Mutating a nanobody against ribonuclease VapC

The target, ribonuclease VapC: MAFVVDASIAGAWLLPDEENTTAELAMARMREEDAVAPDLLRHEIRSILLSAEKRERISADFVHSALARFRGLPLHLSGAGDDTEVVRLSRKYRLSAYNAAYLALALLEQLPLATLDRRLAEAARAEGVAVFGLPEHEH

The starting nanobody, numbered sequentially along its chain: QVQLQESGGGLVQAGGSLRLSCAASGSNVDFKYMGWYRQAPGKQRELVAVIFYVFPSYADSVKGRFTISRDNAKNTVYLQMDSLRPEDTAVYYCNALSSGPSYREYWGQGTQVTVSS

Co-folded model of the target and the binder:
Amino acid sequence: MAFVVDASIAGAWLLPDEENTTAELAMARMREEDAVAPDLLRHEIRSILLSAEKRERISADFVHSALARFRGLPLHLSGAGDDTEVVRLSRKYRLSAYNAAYLALALLEQLPLATLDRRLAEAARAEGVAVFGLPEHEH
Amino acid sequence: QVQLQESGGGLVQAGGSLRLSCAASGSNVDFKYMGWYRQAPGKQRELVAVIFYVFPSYADSVKGRFTISRDNAKNTVYLQMDSLRPEDTAVYYCNALSSGPSYREYWGQGTQVTVSS
């Protein structure tokens, strides 16, 4: 069994000032199940870490060590996505192409999606994709 | 307050082995990672190995020779160093990160490892 992980989950793992129950559950699940993502995840993580550095949340040394920790995770990164599905989902749910790529992968592989992004989670449920780890009780 | 205490360093001949230990004392036991850095004379400090959650990661120069492990019951991280080379000579520092809004990065005092040819 496998599941799709997006940048919001991986960012919560890597940033030192973030704690999130859903991200922790996704990390624990990786002990037993494959985690997959589009290769764009690498670029999103670079952007998240560089933004955190610019905002003085982390140091330059921390960015380098965080990237090393990211590379050590057993994530299966895929290459090209399906343009047709990405565009369809982006238009239908007003998602960025980046977020739509994660949902498109989850649909193609018939996998659950782990995300902290509420709009992406709602779109996933509307498409019949199980959303991993988000609490059933809303705020 | 959390303190990191390294032990196990020393002098060893090339091809030999050493096991470093780093015990964390104090009330904070929830680390996102624990690991090891090293600094040789005249060089920058470099990452050697880290356990991030439950997943180890290694510098290329030590893969296959060094093994990092963690004993949750003792709140201790270990570095088993096998097939040691003179270029492994350095001060080895334990490092750990707590998590949350008040996160802190902790460093040990360092332990000297000297590999003679």
């Amino acid at each position: 069994m496998a599941f799709v992980v997006d940048a919001s989950i991986a960012g919560a793992w890597l940033l030192p000032d973030e704690e999130n129950t859903t991200a922790e559950l996704a990390m624990a699940r990786m002990r037993e199940e494959d985690a997959v993502a589009p290769d764009l995840l690498r670029h999103e993580i670079r952007s998240i870490l560089l933004s955190a550095e610019k905002r003085e949340r982390i140091s330059a040394d921390f960015v380098h060590s965080a990237l090393a920790r990211f590379r050590g995770l057993p994530l299966h990164l895929s290459g090209a996505g399906d343009d047709t599905e990405v565009v369809r989902l982006s238009r239908k749910y007003r998602l960025s192409a980046y977020n739509a790529a994660y949902l498109a992968l989850a649909l193609l592989e018939q996998l659950p999606l782990a995300t902290l992004d509420r709009r992406l989670a709602e779109a996933a449920r509307a498409e019949g994709v199980a959303v991993f780890g988000l609490p059933e009780h809303e705020h | 307050q959390v303190q990191l205490q390294e032990s196990g360093g020393g002098l060893v001949q090339a091809g030999g082995s050493l096991r470093l230990s780093c015990a964390a004392s104090g009330s904070n036991v929830d680390f996102k990672y624990m690991g090891w850095y090293r600094q040789a004379p005249g060089k920058q400090r470099e990452l050697v190995a880290v356990i991030f959650y439950v997943f180890p990661s290694y510098a290329d120069s030590v893969k296959g020779r060094f093994t990092i492990s963690r004993d949750n019951a003792k709140n201790t991280v270990y570095l088993q160093m096998d097939s040691l080379r003179p270029e492994d000579t350095a001060v080895y520092y334990c490092n750990a990160l707590s998590s949350g809004p008040s996160y802190r990065e902790y460093w040990g005092q360092g332990t000297q490892v000297t590999v003679s040819s």

All structures and effects on binding described here were computed, and none was measured in a laboratory.

In the first round, the F52L + S99Q variant was predicted to bind far more weakly than the starting design, which remained the incumbent. F52, in the nanobody's CDR2 loop, had rested against the target's W13, L14, R69 and L73. The smaller leucine kept only W13 and picked up M27, while Q99 in CDR3 grazed the target. The binder's K32 and Y53 also lost hydrogen bonds to W13 and E24 respectively, so the damage may have spread beyond the mutated sites.

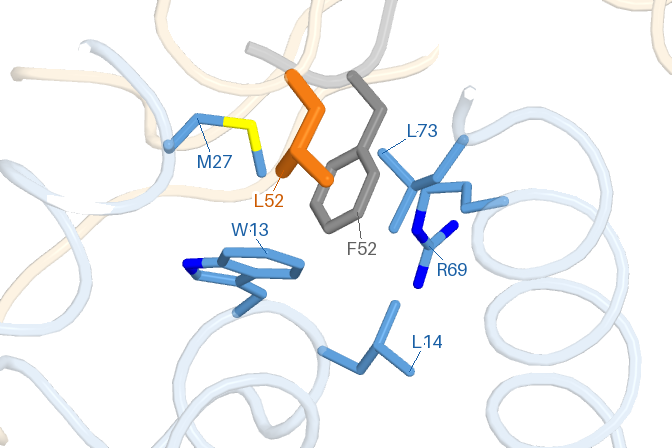
F52L near W13, L14, M27, R69 and L73, with the old side chain in gray, the new one in orange and target residues in blue. Each close-up shows one of several predicted models, with close polar atoms joined by dashes; some don't hold up in repeat predictions, and the text doesn't count them.

For Y33R + G100S, the predicted change in binding was a large decrease. The model could not place this variant with confidence. Y33, in CDR1, had leaned on the target's R69, where another arginine would risk repulsion. G100 had made a backbone hydrogen bond with the target's P16, possibly helped by glycine's flexibility.

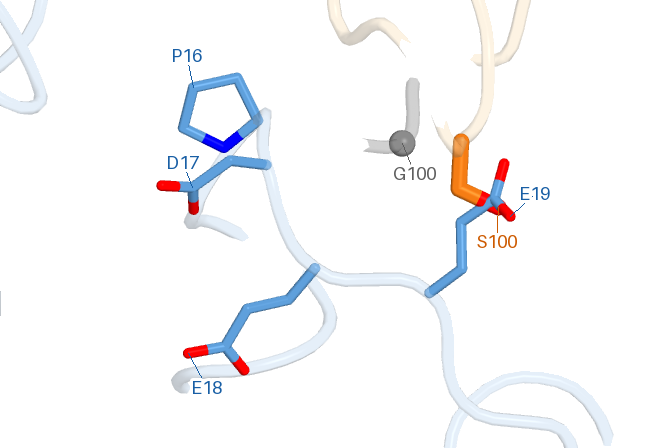
G100S near the target's P16, D17, E18 and E19, with the variant laid onto the earlier design's pose.

The F52M + Y103W mutant was predicted to enhance affinity and became the incumbent. Flexible methionine kept the target's W13, R69 and L73 while adding M27, covering more of this patch than leucine had. In CDR3, W103 stayed against the target's P16 and D17 but gave up the tyrosine's hydrogen bond to the R57 backbone. The binder's Y33 also gained a hydrogen bond to R69. Either mutation could have driven the gain.

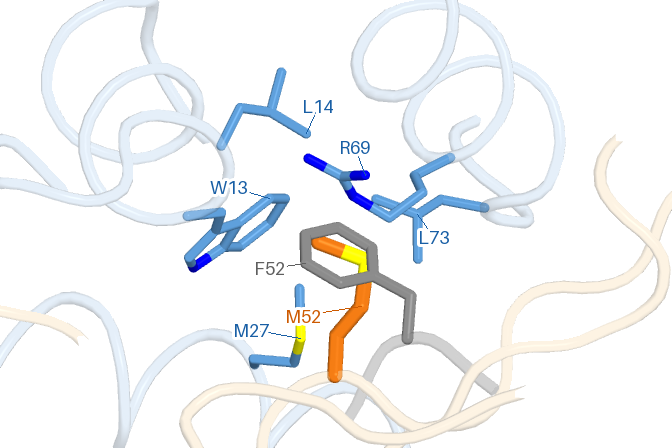
F52M beside the target's W13, L14, M27, R69 and L73.

Predicted affinity after K32T + Y58F fell sharply. K32, in CDR1, had hydrogen-bonded to the target backbone at A12, L15 and E18, where a helix gives way to a loop. Lysine's long arm and positive tip suit exposed carbonyls, whereas the short threonine only lay against P16. Y58 in CDR2 had hardly any contact to lose, making the lysine the likelier cause.

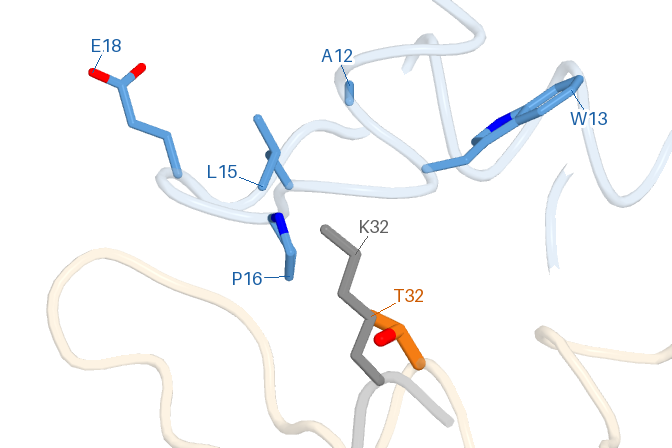
K32T beside the target's A12, W13, L15, P16 and E18.

The Y53T + S98N variant was predicted to bind about as well as the incumbent, and was not kept. Y53, in CDR2, had covered the target's W13, E24 and M27, while threonine only brushed the last two. S98 in CDR3 had been marginal, and asparagine made no lasting contact. The ring at 53 was apparently dispensable.

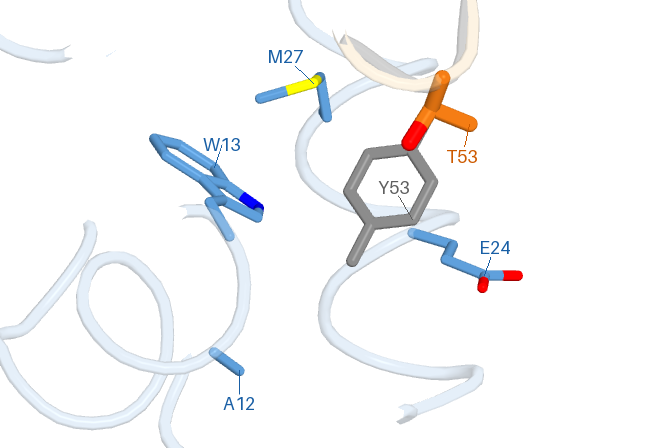
Y53T near the target's A12, W13, E24 and M27.

With F55L + S99F, the computed change in binding was a decrease. F55, in CDR2, had spread across the target's M27, M30, R31, L73 and P74, a largely greasy patch suited to a broad ring. Leucine no longer reached L73. F99 still touched the target's E19 but could not replace the hydrogen bond the incumbent's serine made to it. Both losses plausibly mattered.

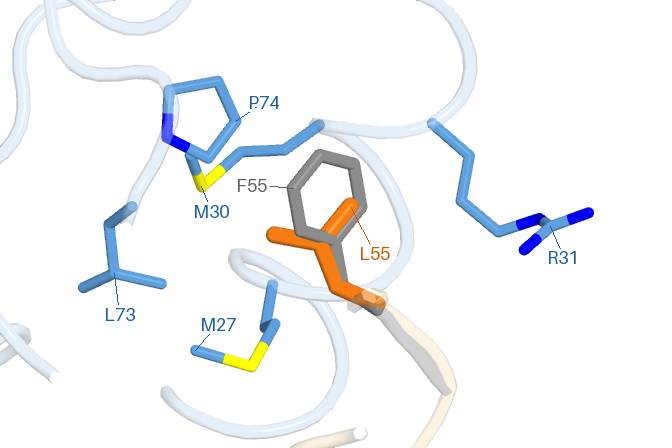
F55L against the target's M27, M30, R31, L73 and P74.

The model classed Y53K + S99Y as strongly affinity-reducing. K53 formed a salt bridge with the target's E24 but left W13 and M27. Y99 exchanged the hydrogen bond to E19 for one to E24, and the binder's M52 came away from R69. The new polar contacts, which would have to compete with water, apparently did not repay the lost packing.

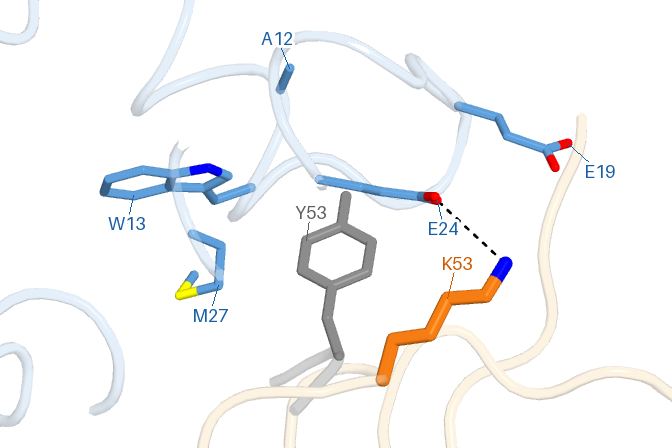
Y53K near the target's A12, W13, E19, E24 and M27.

After V54Y + S98F + E105R, predicted affinity was greatly reduced, and no reliable binding position emerged. V54 in CDR2 had sat against the target's A28 and R31, S98 had skimmed P16, and E105 in CDR3 had touched F62. Two bulky rings and a charge reversal arrived together, so crowding and electrostatics were both possible causes.

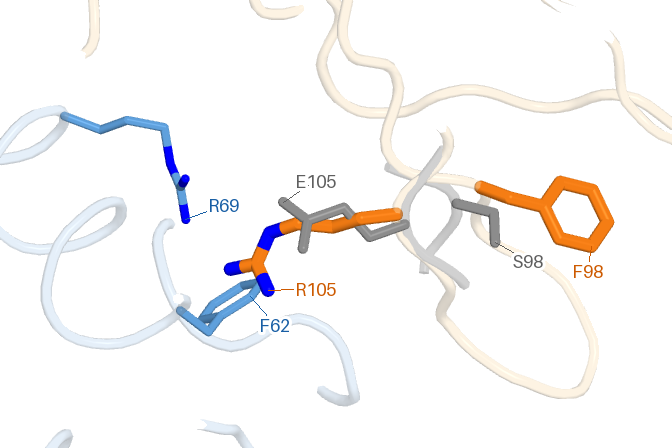
E105R and S98F with the target's F62 and R69, the variant laid onto the earlier design's pose.

The K32S + Y53E + S98G variant was modelled as a far weaker binder than the incumbent. Neither S32 nor G98 held a steady contact, and the binder's Y33 and Y37 lost their hydrogen bonds to the target's R69. E53 kept M27 and formed a salt bridge with the target's R31, a sensible pairing. As with threonine earlier, giving up the lysine's hold on the target backbone looked like the main cost.

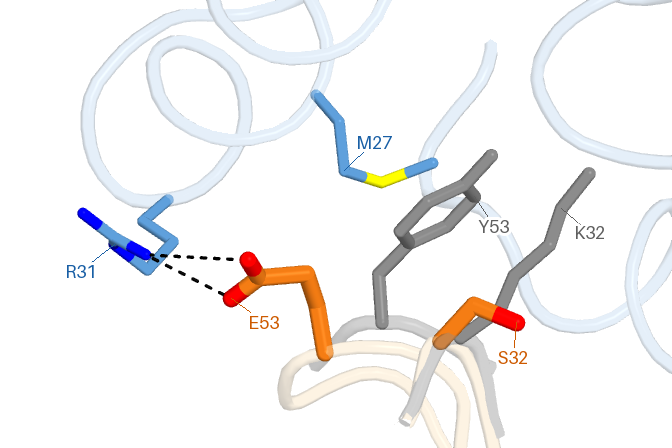
Y53E and K32S with the target's M27 and R31, the old binder laid onto the new pose.

For Y33W + S57N + Y58N, the predicted binding change was downward. W33 reached the target's W13 and hydrogen-bonded to its backbone, but lost the tyrosine's bond to R69. In CDR2, N57 lay against G72 and L73 without serine's bond to the R69 backbone, and N58 stayed peripheral. The binder's V50 and M52 also left R69, suggesting that the larger ring disturbed its neighbours, although R69 did find new polar partners.

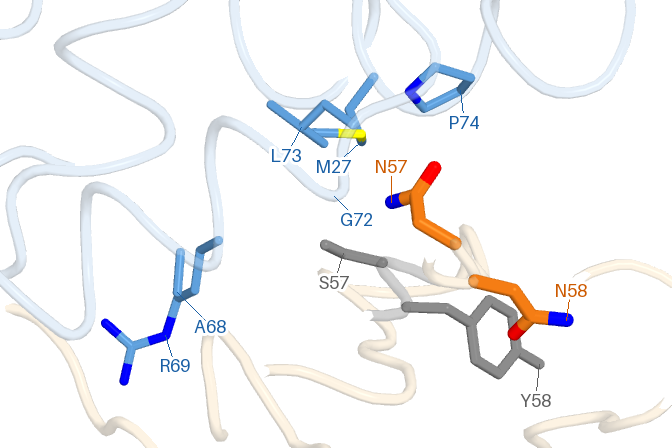
S57N and Y58N near the target's M27, A68, R69, G72, L73 and P74.

S57R + Y58H + E105T was classed by the prediction as sharply lowering affinity. The model found no convincing arrangement for the complex. The binder's small S57 had fitted against the target helix at R69 and G72, where a long, positive arginine may have been hard to accommodate. Changes to Y58, near G72, and E105, on F62, could also have contributed.

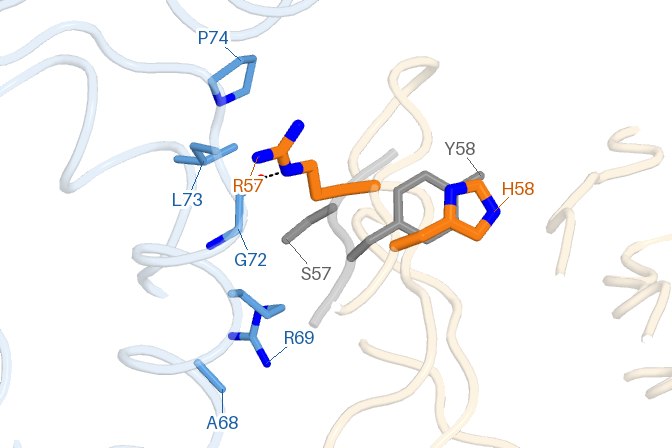
S57R and Y58H near the target's A68, R69, G72, L73 and P74.

Computed affinity after Y53V + F55K dropped steeply, again without a trustworthy model of the complex. Threonine, similar in shape to valine, had been tolerated at 53, so suspicion fell on F55K. It put a positive charge where a ring had covered the target's methionines, close to the positive R31.

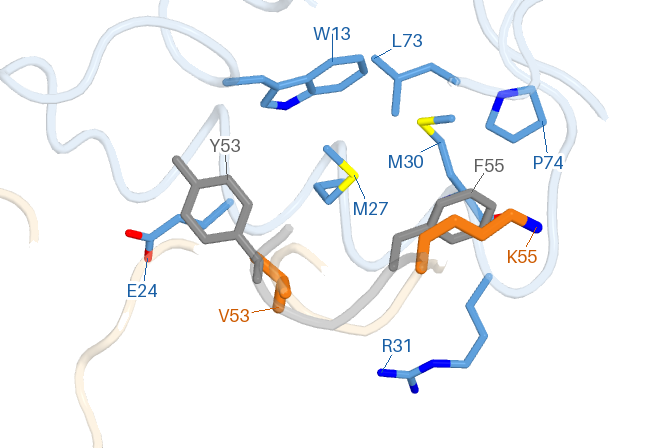
F55K and Y53V near the target's W13, E24, M27, M30, R31, L73 and P74.

The M52Q + Y58F + S99G variant was predicted to be a stronger binder and took over as incumbent. Q52 kept the target's M27 and let go of R69 and L73, but its amide hydrogen-bonded to the W13 backbone. That bond, which leucine could not offer, may have compensated for the reduced packing. F58 scarcely met G72, and G99 gave up the bond to E19, so that bond was evidently not essential. The credit could not be divided among the mutations.

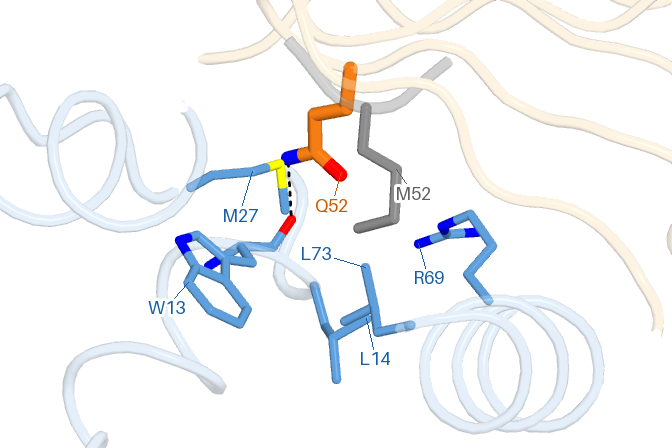
M52Q beside the target's W13, L14, M27, R69 and L73.

For F58K + P101W, the modelled change in binding was a decrease. K58 gained a backbone-to-backbone hydrogen bond with the target's G72, while W101 in CDR3 only grazed D17, as proline had. The contacts did not explain the decline, though removing proline may have loosened the loop.

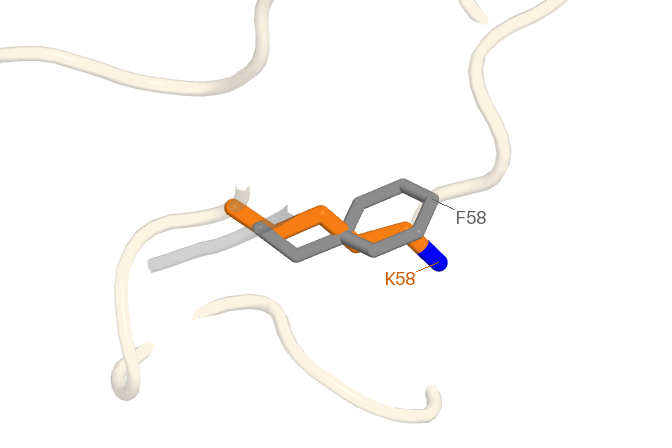
F58K, with no target residue close enough to be drawn.

The Y53D + L97I mutant came out as affinity-enhancing in the prediction and became the incumbent. D53 kept the target's M27 and traded E24 for a salt bridge with R31. Glutamate had made the same bridge in a losing variant, but that one lacked K32. In CDR3, I97 stayed on the target's F62 and released P16. The binder's Y33 now lay against P16 and hydrogen-bonded to the backbone of W13, L14 and L15, in place of its bond to R69. Isoleucine's different branching may have made room for this.

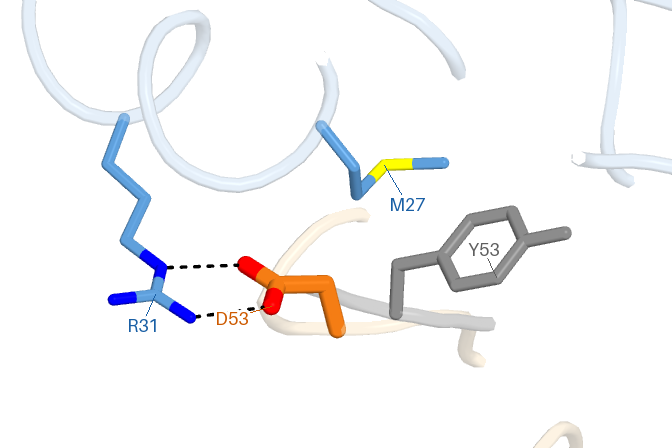
Y53D with the target's M27 and R31, the old binder laid onto the new pose.

Predicted affinity after Y33F + G100R was reduced. Phenylalanine kept most of the tyrosine's packing, including the target's L14, P16, F62 and R69, but had no hydroxyl for the backbone bonds. R100 formed a salt bridge with the target's E19 in place of glycine's backbone bond to P16. Both mutations removed bonds to the target's main chain, which the new charge pair seemingly could not offset.

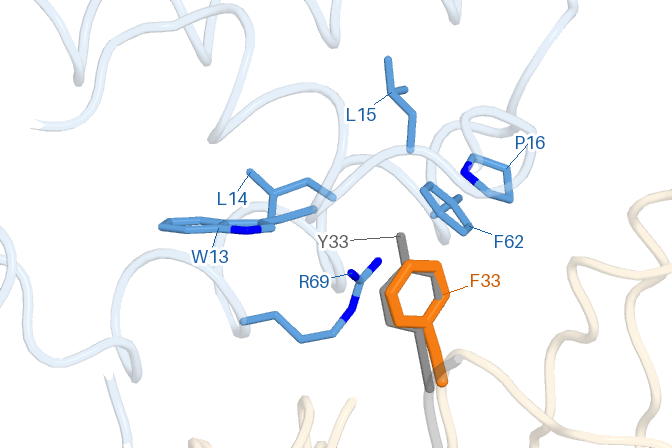
Y33F among the target's W13, L14, L15, P16, F62 and R69.

The P56I + I97L variant was expected to bind far more weakly than the incumbent. The restored leucine returned to the target's P16, and the binder's Y33 lost its bonds to the W13 and L14 backbone, supporting the idea that 97 and 33 compete for space. Position 56 in CDR2 only skimmed G72 either way, but losing proline's rigidity may have added to the cost.

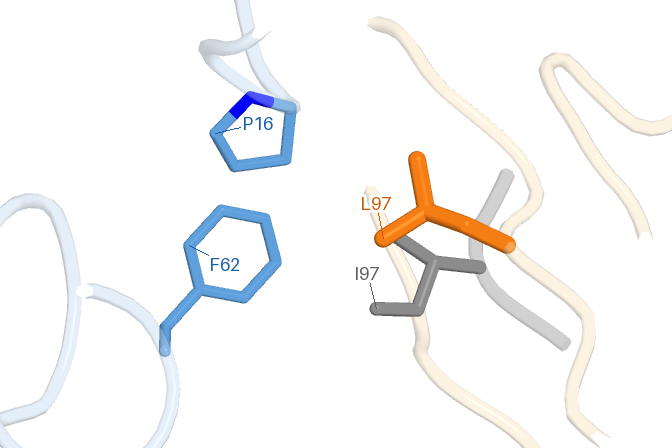
I97L beside the target's P16 and F62.

With I97M + P101D, the predicted change was toward weaker binding. M97 lay on the target's F62 without taking P16, yet the binder's Y33 again lost its bonds to W13 and L14. Isoleucine's particular shape therefore seemed to matter beyond simply leaving P16 free. D101 sat near the target's acidic D17, so repulsion was also possible.

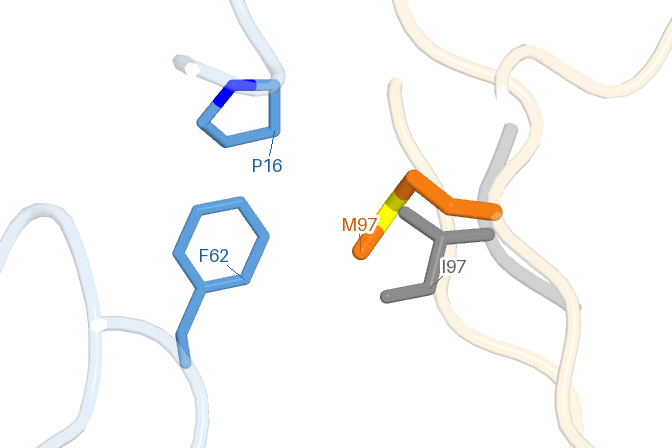
I97M beside the target's P16 and F62.

The best design overall was the incumbent established by Y53D + L97I. It carried F52Q + Y53D + Y58F + L97I + S99G + Y103W relative to the start and was predicted to bind far better, with a confidently modelled interface.

Its sequence: QVQLQESGGGLVQAGGSLRLSCAASGSNVDFKYMGWYRQAPGKQRELVAVIQDVFPSFADSVKGRFTISRDNAKNTVYLQMDSLRPEDTAVYYCNAISGGPSWREYWGQGTQVTVSS

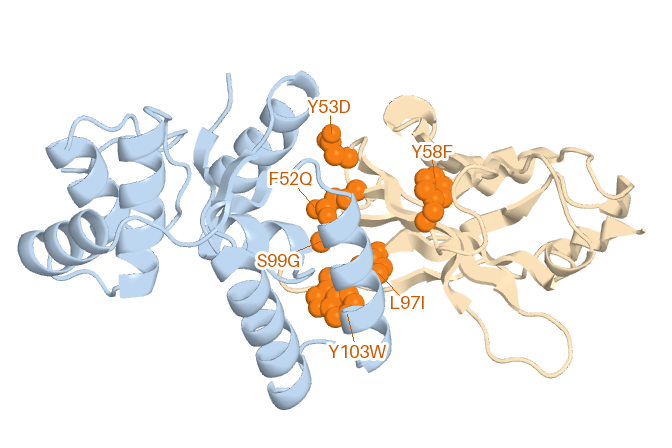
The final complex, with the target in pale blue, the binder in pale orange and side chains that differ from the start as orange spheres.

The predictions favor a binder that hydrogen-bonds to VapC's exposed backbone from A12 to E18. That called for a long, positive lysine at 32, a tyrosine with its hydroxyl at 33, a glutamine at 52 and a glycine at 100. Isoleucine at 97 covered the target's F62 and appeared to help Y33 settle, while an aromatic residue at 103 lay against P16 and D17.

Elsewhere, the models favor a broad hydrophobic ring at 55 for the patch around the target's M27, M30, L73 and P74. Position 53 tolerated losing its ring, and in the best design an aspartate there paired with R31. The binder's L47, V50 and small S57 lined the target helix from H64 to R69.

The predictions argue against shortening K32, putting positive charges at 33, 53, 55 or 57, adding bulk at 99, or replacing the prolines at 56 and 101. New salt bridges did not rescue variants that gave up backbone hydrogen bonds. Because every mutation was tested alongside others, these preferences remain inferences from computed complexes.